Designing a minibinder against a RelE/ParE family toxin

The target is a type II toxin-antitoxin system RelE/ParE family toxin from Flavobacterium: MKRKHKFVITATATTDILEAFEYYEFAQSGLGIAFLQSLNLSYQSIDGSPEVYRKVFKNYRQAKLKRYPYVIVYYVKFNEIIVTRVFNTYQNPI

The starting design is an 80-residue minibinder: MLTVNVKLDEDGNVKITMSEDPNSPVVKAIKYLVKFFIQAIPSDGSKDKEEVREAVKLLLEIMKKLAERYGEKFEGKIIE

Modelled complex:
Amino acid sequence: MKRKHKFVITATATTDILEAFEYYEFAQSGLGIAFLQSLNLSYQSIDGSPEVYRKVFKNYRQAKLKRYPYVIVYYVKFNEIIVTRVFNTYQNPI
Amino acid sequence: MLTVNVKLDEDGNVKITMSEDPNSPVVKAIKYLVKFFIQAIPSDGSKDKEEVREAVKLLLEIMKKLAERYGEKFEGKIIE
């Protein structure tokens, strides 16, 4: 589907995502792909209704990944969605 | 042998070219990761070339680790 917002992935969030991919893909071939697919579906949900997700600090919001113990931390600026972290919830309980 | 060249231009645009066996499991994983990485790069003037370069370095490190896990040799570099 065509996105309504421009997604900007910060260097920190990119590192988070690449490390999660490595972890899952090394655990099982194909599992890193499945993680990225789930992440992309979560991006689509955020793009459709970016302001329905819970604020956690100032304008930062959290969206939980389906099936994976990760959260996406982002904020909205004009027509941009700025993803700042994608981190494991076991070490950062919500 | 898996060879990956990443051309990073002055505007922060990235072009990735690979030599590959299309049926290799490691190539399948790498192609998907590349597709996702390219989609994450902003398309307007908000790109920071230095941030993109650091993300590309990490991407190449992960590709190297994946290739090594499957017993394949890997050569990856950034061309600016």

The site is mostly helical, with hydrophobic target residues such as L18, F21, F26 and L36 alongside acidic E19, E22 and E25. The binder meets it with two helices and a loop. Every judgment of binding here, like every structure, comes from computation rather than experiment. Each mutant changes the binder, and is made from and compared with the best design so far.

What happens when K65L puts leucine in place of a lysine in helix 2?

Result: The mutant scores far below the start. K65 forms a salt bridge with target E22 and lies against F26. Leucine has no charge to offer E22, which may explain why no reliable pose emerges.

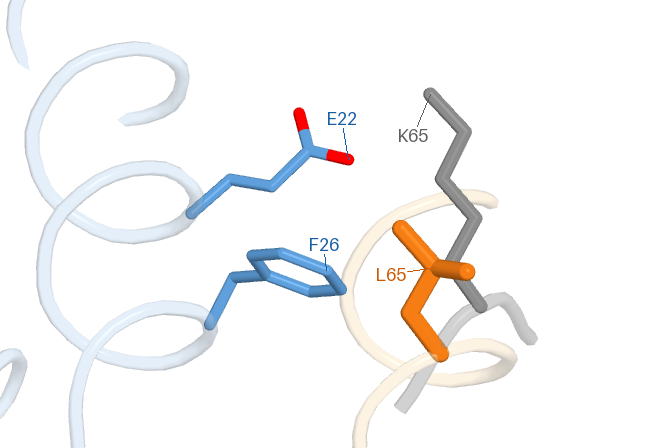
K65L is shown with the old side chain in gray, the new one in orange, and target E22 and F26 in blue. These views use one predicted model apiece and draw its polar contacts as dashes; the discussion ignores those that don't recur across predictions.

How does an aromatic ring fare there, with K65Y?

Result: This is a much poorer predicted binder, and its placement is uncertain. Tyrosine could in principle stack with target F26, but it too gives up the salt bridge to E22.

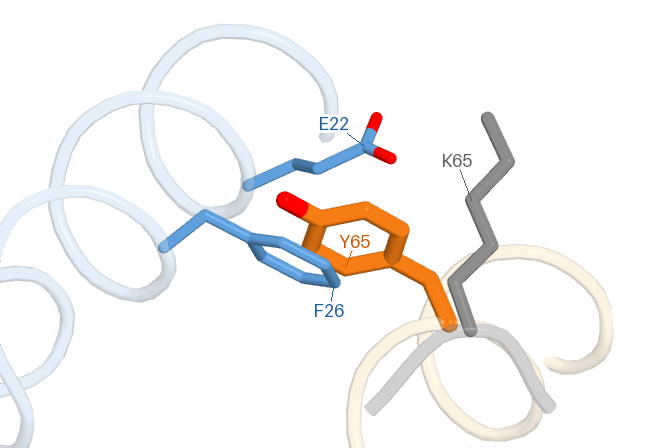
K65Y is laid onto the earlier pose beside target E22 and F26.

What does removing a hydroxyl from helix 1 do, with Y32F?

Result: The mutant scores about level, and Y32 stays. Either ring rests against target I33, L36 and Q37, suggesting that the hydroxyl adds little.

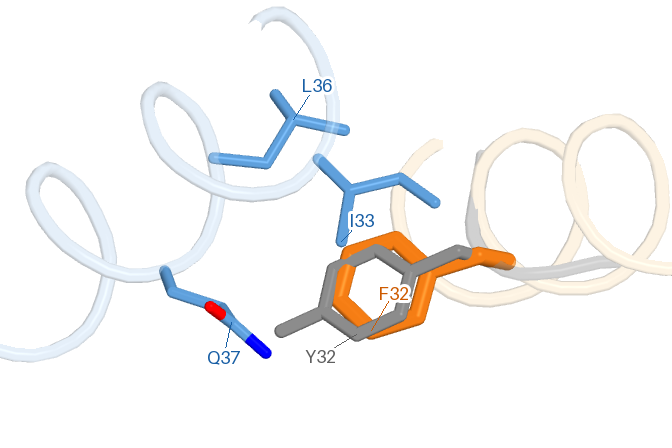
Y32F appears with target I33, L36 and Q37.

And if L33W enlarges the next residue along?

Result: It scores far below the start. L33 nestles against target L18 and F21, whereas the tryptophan mutant cannot be placed with confidence. The double ring is probably too bulky for this space.

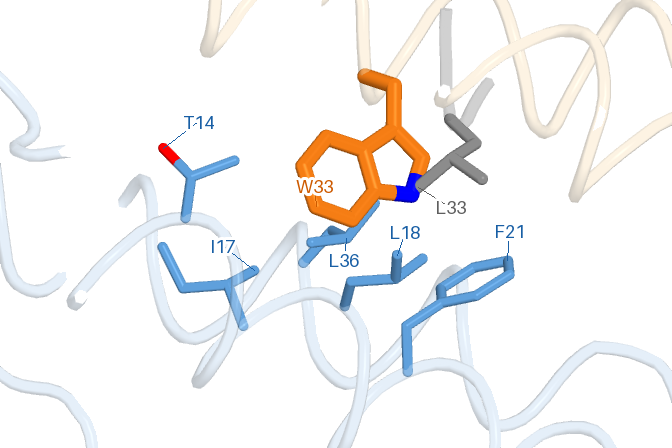
L33W is shown among target T14, I17, L18, F21 and L36.

What follows from L66F, which trades a leucine in helix 2 for a ring?

Result: Predicted binding is much poorer, with no dependable pose. L66 sits against target E25 and F26. Phenylalanine is also hydrophobic, so size or shape is the likely difficulty.

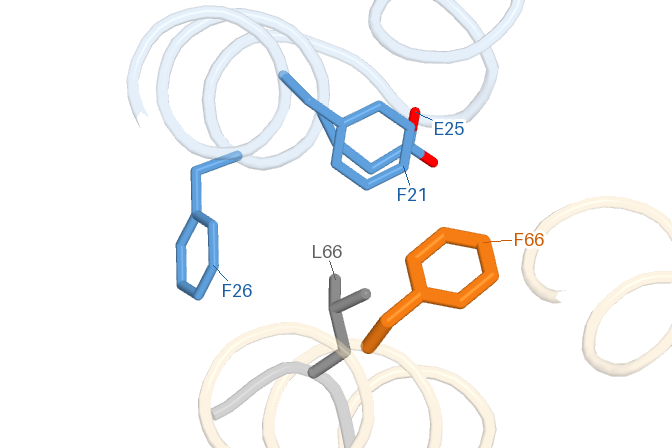
L66F appears with target F21, E25 and F26.

How does the design respond to S46Y, in the loop?

Result: There is little change, and S46 is retained. Serine only grazes target K6, and tyrosine makes no lasting contact, so the position seems peripheral.

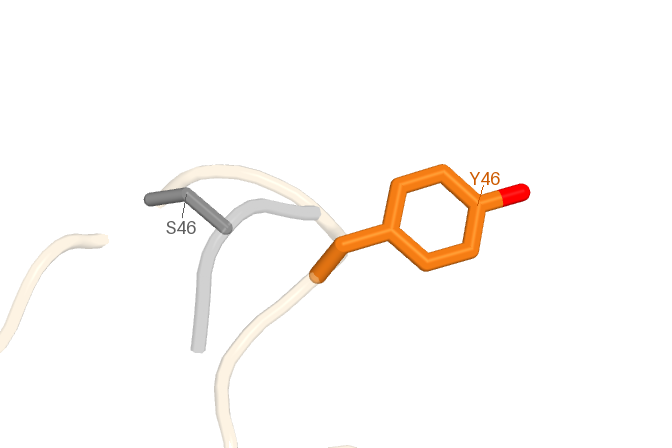
S46Y is shown with the old binder laid onto the new pose and no target residue near enough to draw.

Back in helix 2, what does R69Y do?

Result: The mutant scores far below the start. R69 lies along target F26 and hydrogen bonds to the backbone of E25 and F26. With tyrosine the pose is unresolved, perhaps because a rigid, neutral ring cannot stand in for a flexible, charged chain.

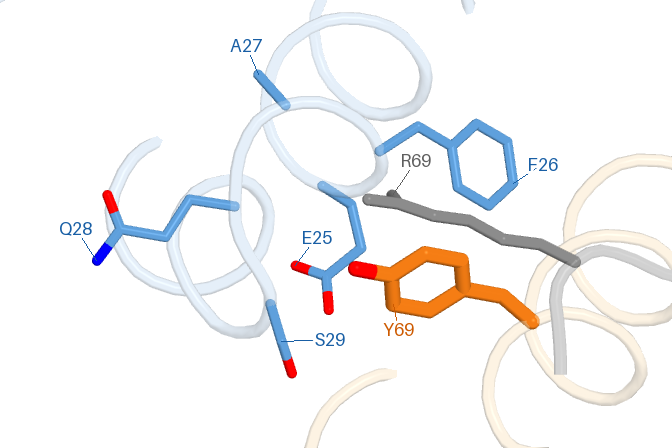
R69Y is shown beside target E25, F26, A27, Q28 and S29.

What if L33K brings a charge into helix 1?

Result: It is a far poorer predicted binder, with no trustworthy pose. Leucine's neighbours, target L18 and F21, are hydrophobic, and burying a charge against them is probably costly.

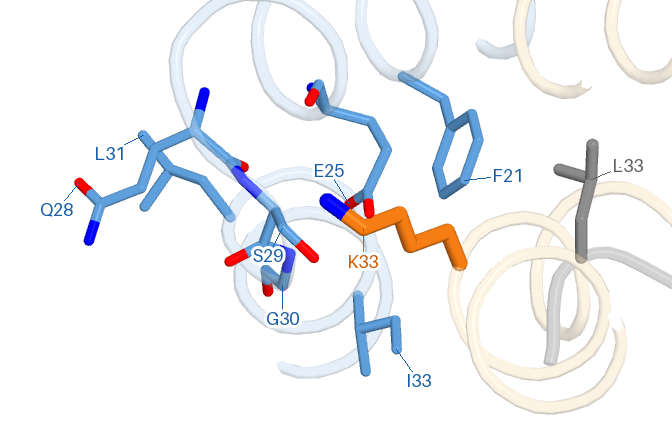
L33K is laid onto the earlier pose near target residues including F21, E25 and I33.

What comes of shortening a helix 2 side chain with L66A?

Result: This scores far below the start, and its position on the target is unclear. Alanine probably cannot reach target E25 and F26 as leucine does. Together with L66F, that suggests a narrow tolerance for size.

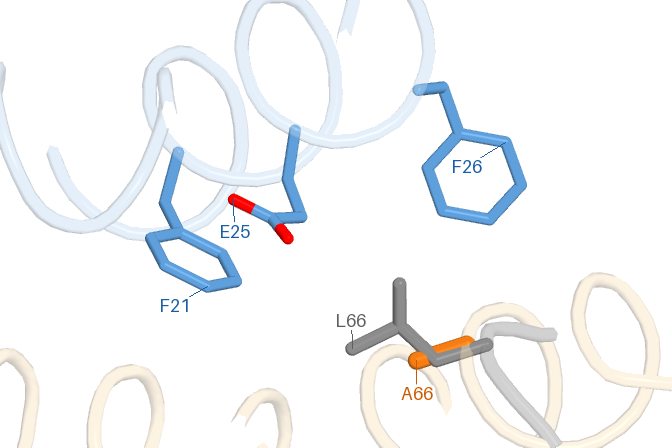
L66A is laid onto the earlier pose with target F21, E25 and F26.

How does a flexible, neutral chain do in helix 2, with R69M?

Result: The mutant is a much poorer predicted binder and lacks a reliable pose. Methionine cannot donate arginine's hydrogen bonds to the target backbone and carries no charge, so flexibility alone appears insufficient.

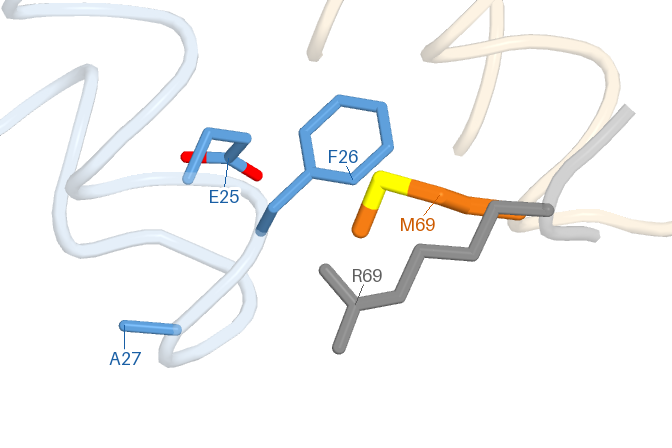
R69M is laid onto the earlier pose with target E25, F26 and A27.

What if L58K places a charge earlier in helix 2?

Result: It scores above the start and becomes the best design so far. L58 touches target T15 and L18. K58 keeps L18, reaches E19 and forms a salt bridge with E22. Lysine plausibly suits this border, with its hydrocarbon stem on the hydrophobic patch and its charged tip near the acids.

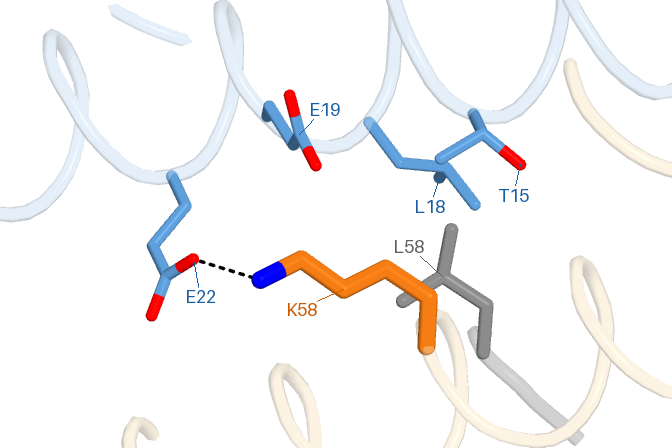
L58K appears with target T15, L18, E19 and E22.

With K58 carried forward, what does F36K do in helix 1?

Result: The mutant scores below the best design so far. F36 contacts target I17, L36, L39 and Y43, of which lysine keeps only L36. The binder shifts, and its R69 gains a salt bridge with target E25, but its L33 leaves target L18 and its Y70 loses a hydrogen bond to target S29. The new charge pair apparently cannot repay those losses.

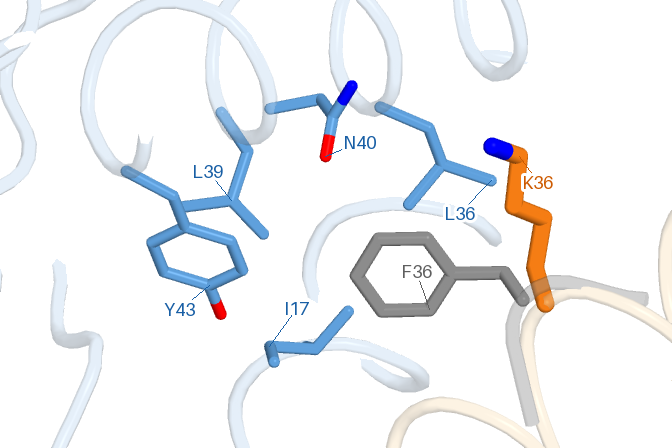
F36K is shown among target I17, L36, L39, N40 and Y43.

What happens when R69K exchanges one positive residue for another in helix 2?

Result: This is a better predicted binder, and K69 is kept alongside K58. Lysine still lies against target F26, though without arginine's backbone hydrogen bond in this model. Binder A29 now meets target I33, binder L66 meets target F21, and binder Y70 trades a hydrogen bond to target S29 for one to the backbone of E25. The smaller cation may let its neighbours settle closer.

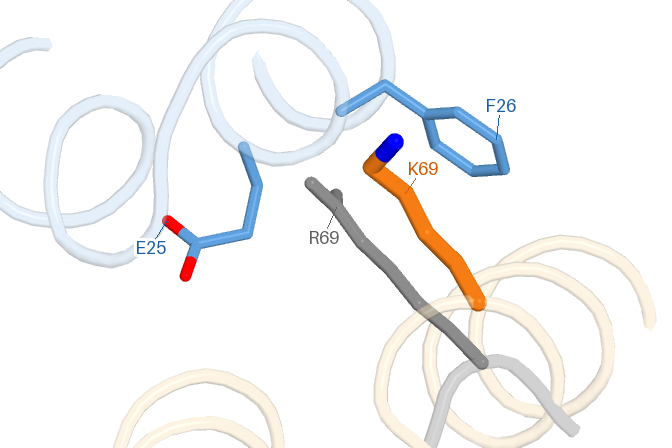
R69K appears with target E25 and F26.

Next door, what is the effect of Y70E?

Result: It scores below the best design so far. Y70 rests on target S29 and hydrogen bonds to the backbone of E25 and S29. Glutamate holds no stable contact, and binder L66 loses target F21. Shorter reach and repulsion from target E25 may both contribute.

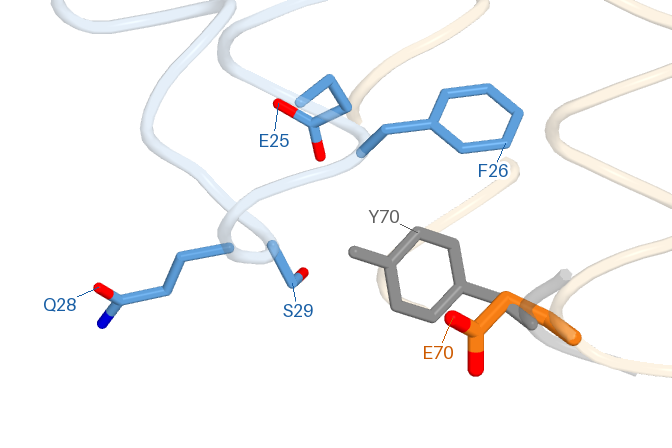
Y70E is shown with target E25, F26, Q28 and S29.

What if K69L turns the new helix 2 lysine into leucine?

Result: Predicted binding is far poorer. Where K69 leans on target F26, leucine yields no convincing pose. Tyrosine, methionine and leucine all fare badly here, which points to positive charge as the useful feature of arginine and lysine.

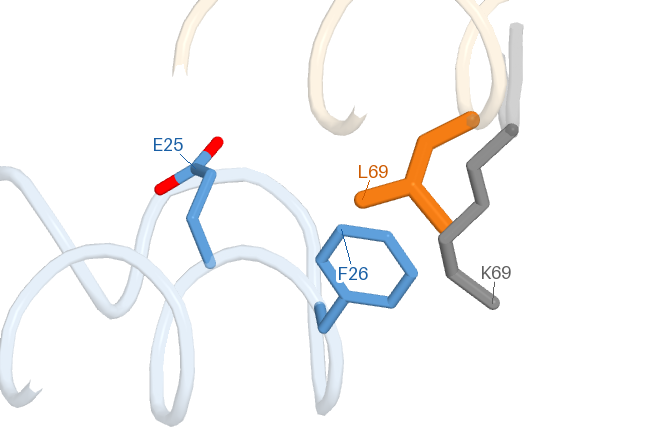
K69L is laid onto the earlier pose beside target E25 and F26.

How does D44V, which removes an acid from the loop, compare?

Result: It scores about the same, so D44 stays. Although D44 pairs with target K6 in the starting model, it has no consistent contact in the best design so far. Valine touches target A11, to no evident benefit.

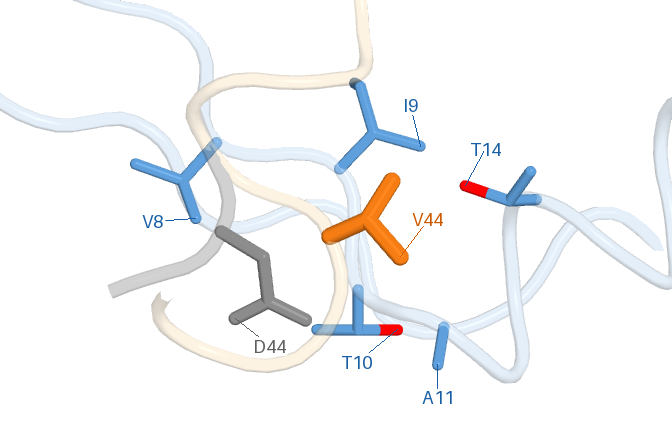
D44V appears with target V8, I9, T10, A11 and T14.

What does K65R, arginine for lysine in helix 2, do?

Result: The mutant scores above the best design so far and is kept. Both residues form a salt bridge with target E22 and lie against F26. Elsewhere, binder K58 gains target T15 while binder L59 loses target L18. These contacts do not clearly explain the gain, though arginine's broad, flat charged group may suit the acid and the ring better.

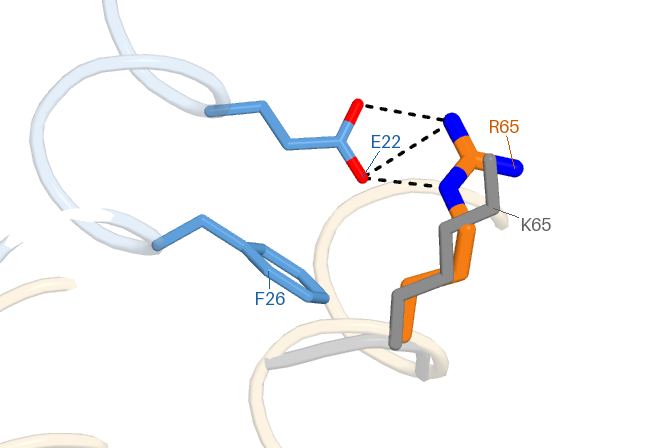
K65R is shown with target E22 and F26.

The best design overall carries L58K, K65R and R69K, and scores far above the start with a confidently predicted interface: MLTVNVKLDEDGNVKITMSEDPNSPVVKAIKYLVKFFIQAIPSDGSKDKEEVREAVKKLLEIMKRLAEKYGEKFEGKIIE

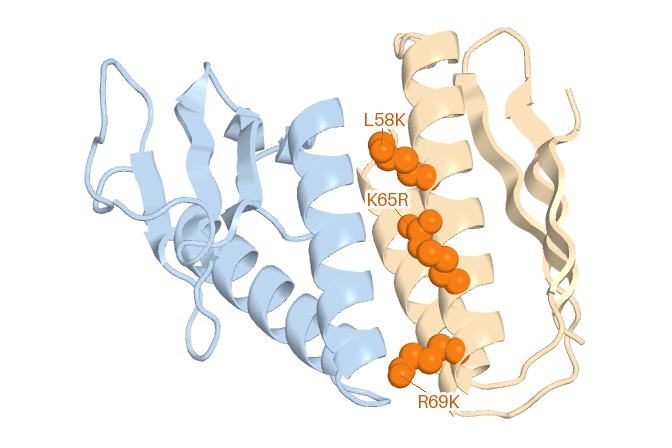
The final complex shows the target in pale blue, the binder in pale orange, and the side chains changed by L58K, K65R and R69K as orange spheres.

What, then, does this target want from a binder? On helix 1, the predictions favor hydrophobic side chains: leucine at 33 against target L18 and F21, phenylalanine at 36 against target I17, L36, L39 and Y43, and either tyrosine or phenylalanine at 32. They disfavor lysine at 33 or 36 and the bulk of tryptophan at 33. The loop mutations at 44 and 46 make little difference.

On helix 2, they favor positive side chains along the target's acidic stretch. Lysine is preferred to leucine at 58, although its salt bridge is absent from the final model, where it rests on target T15. Arginine does best at 65, beside target E22 and F26, and lysine at 69, against F26. Leucine at 66 supplies the packing between them, and tyrosine at 70 reaches the target backbone. The predictions argue against neutral replacements at 65 or 69, a much smaller or larger side chain at 66, and an acid at 70.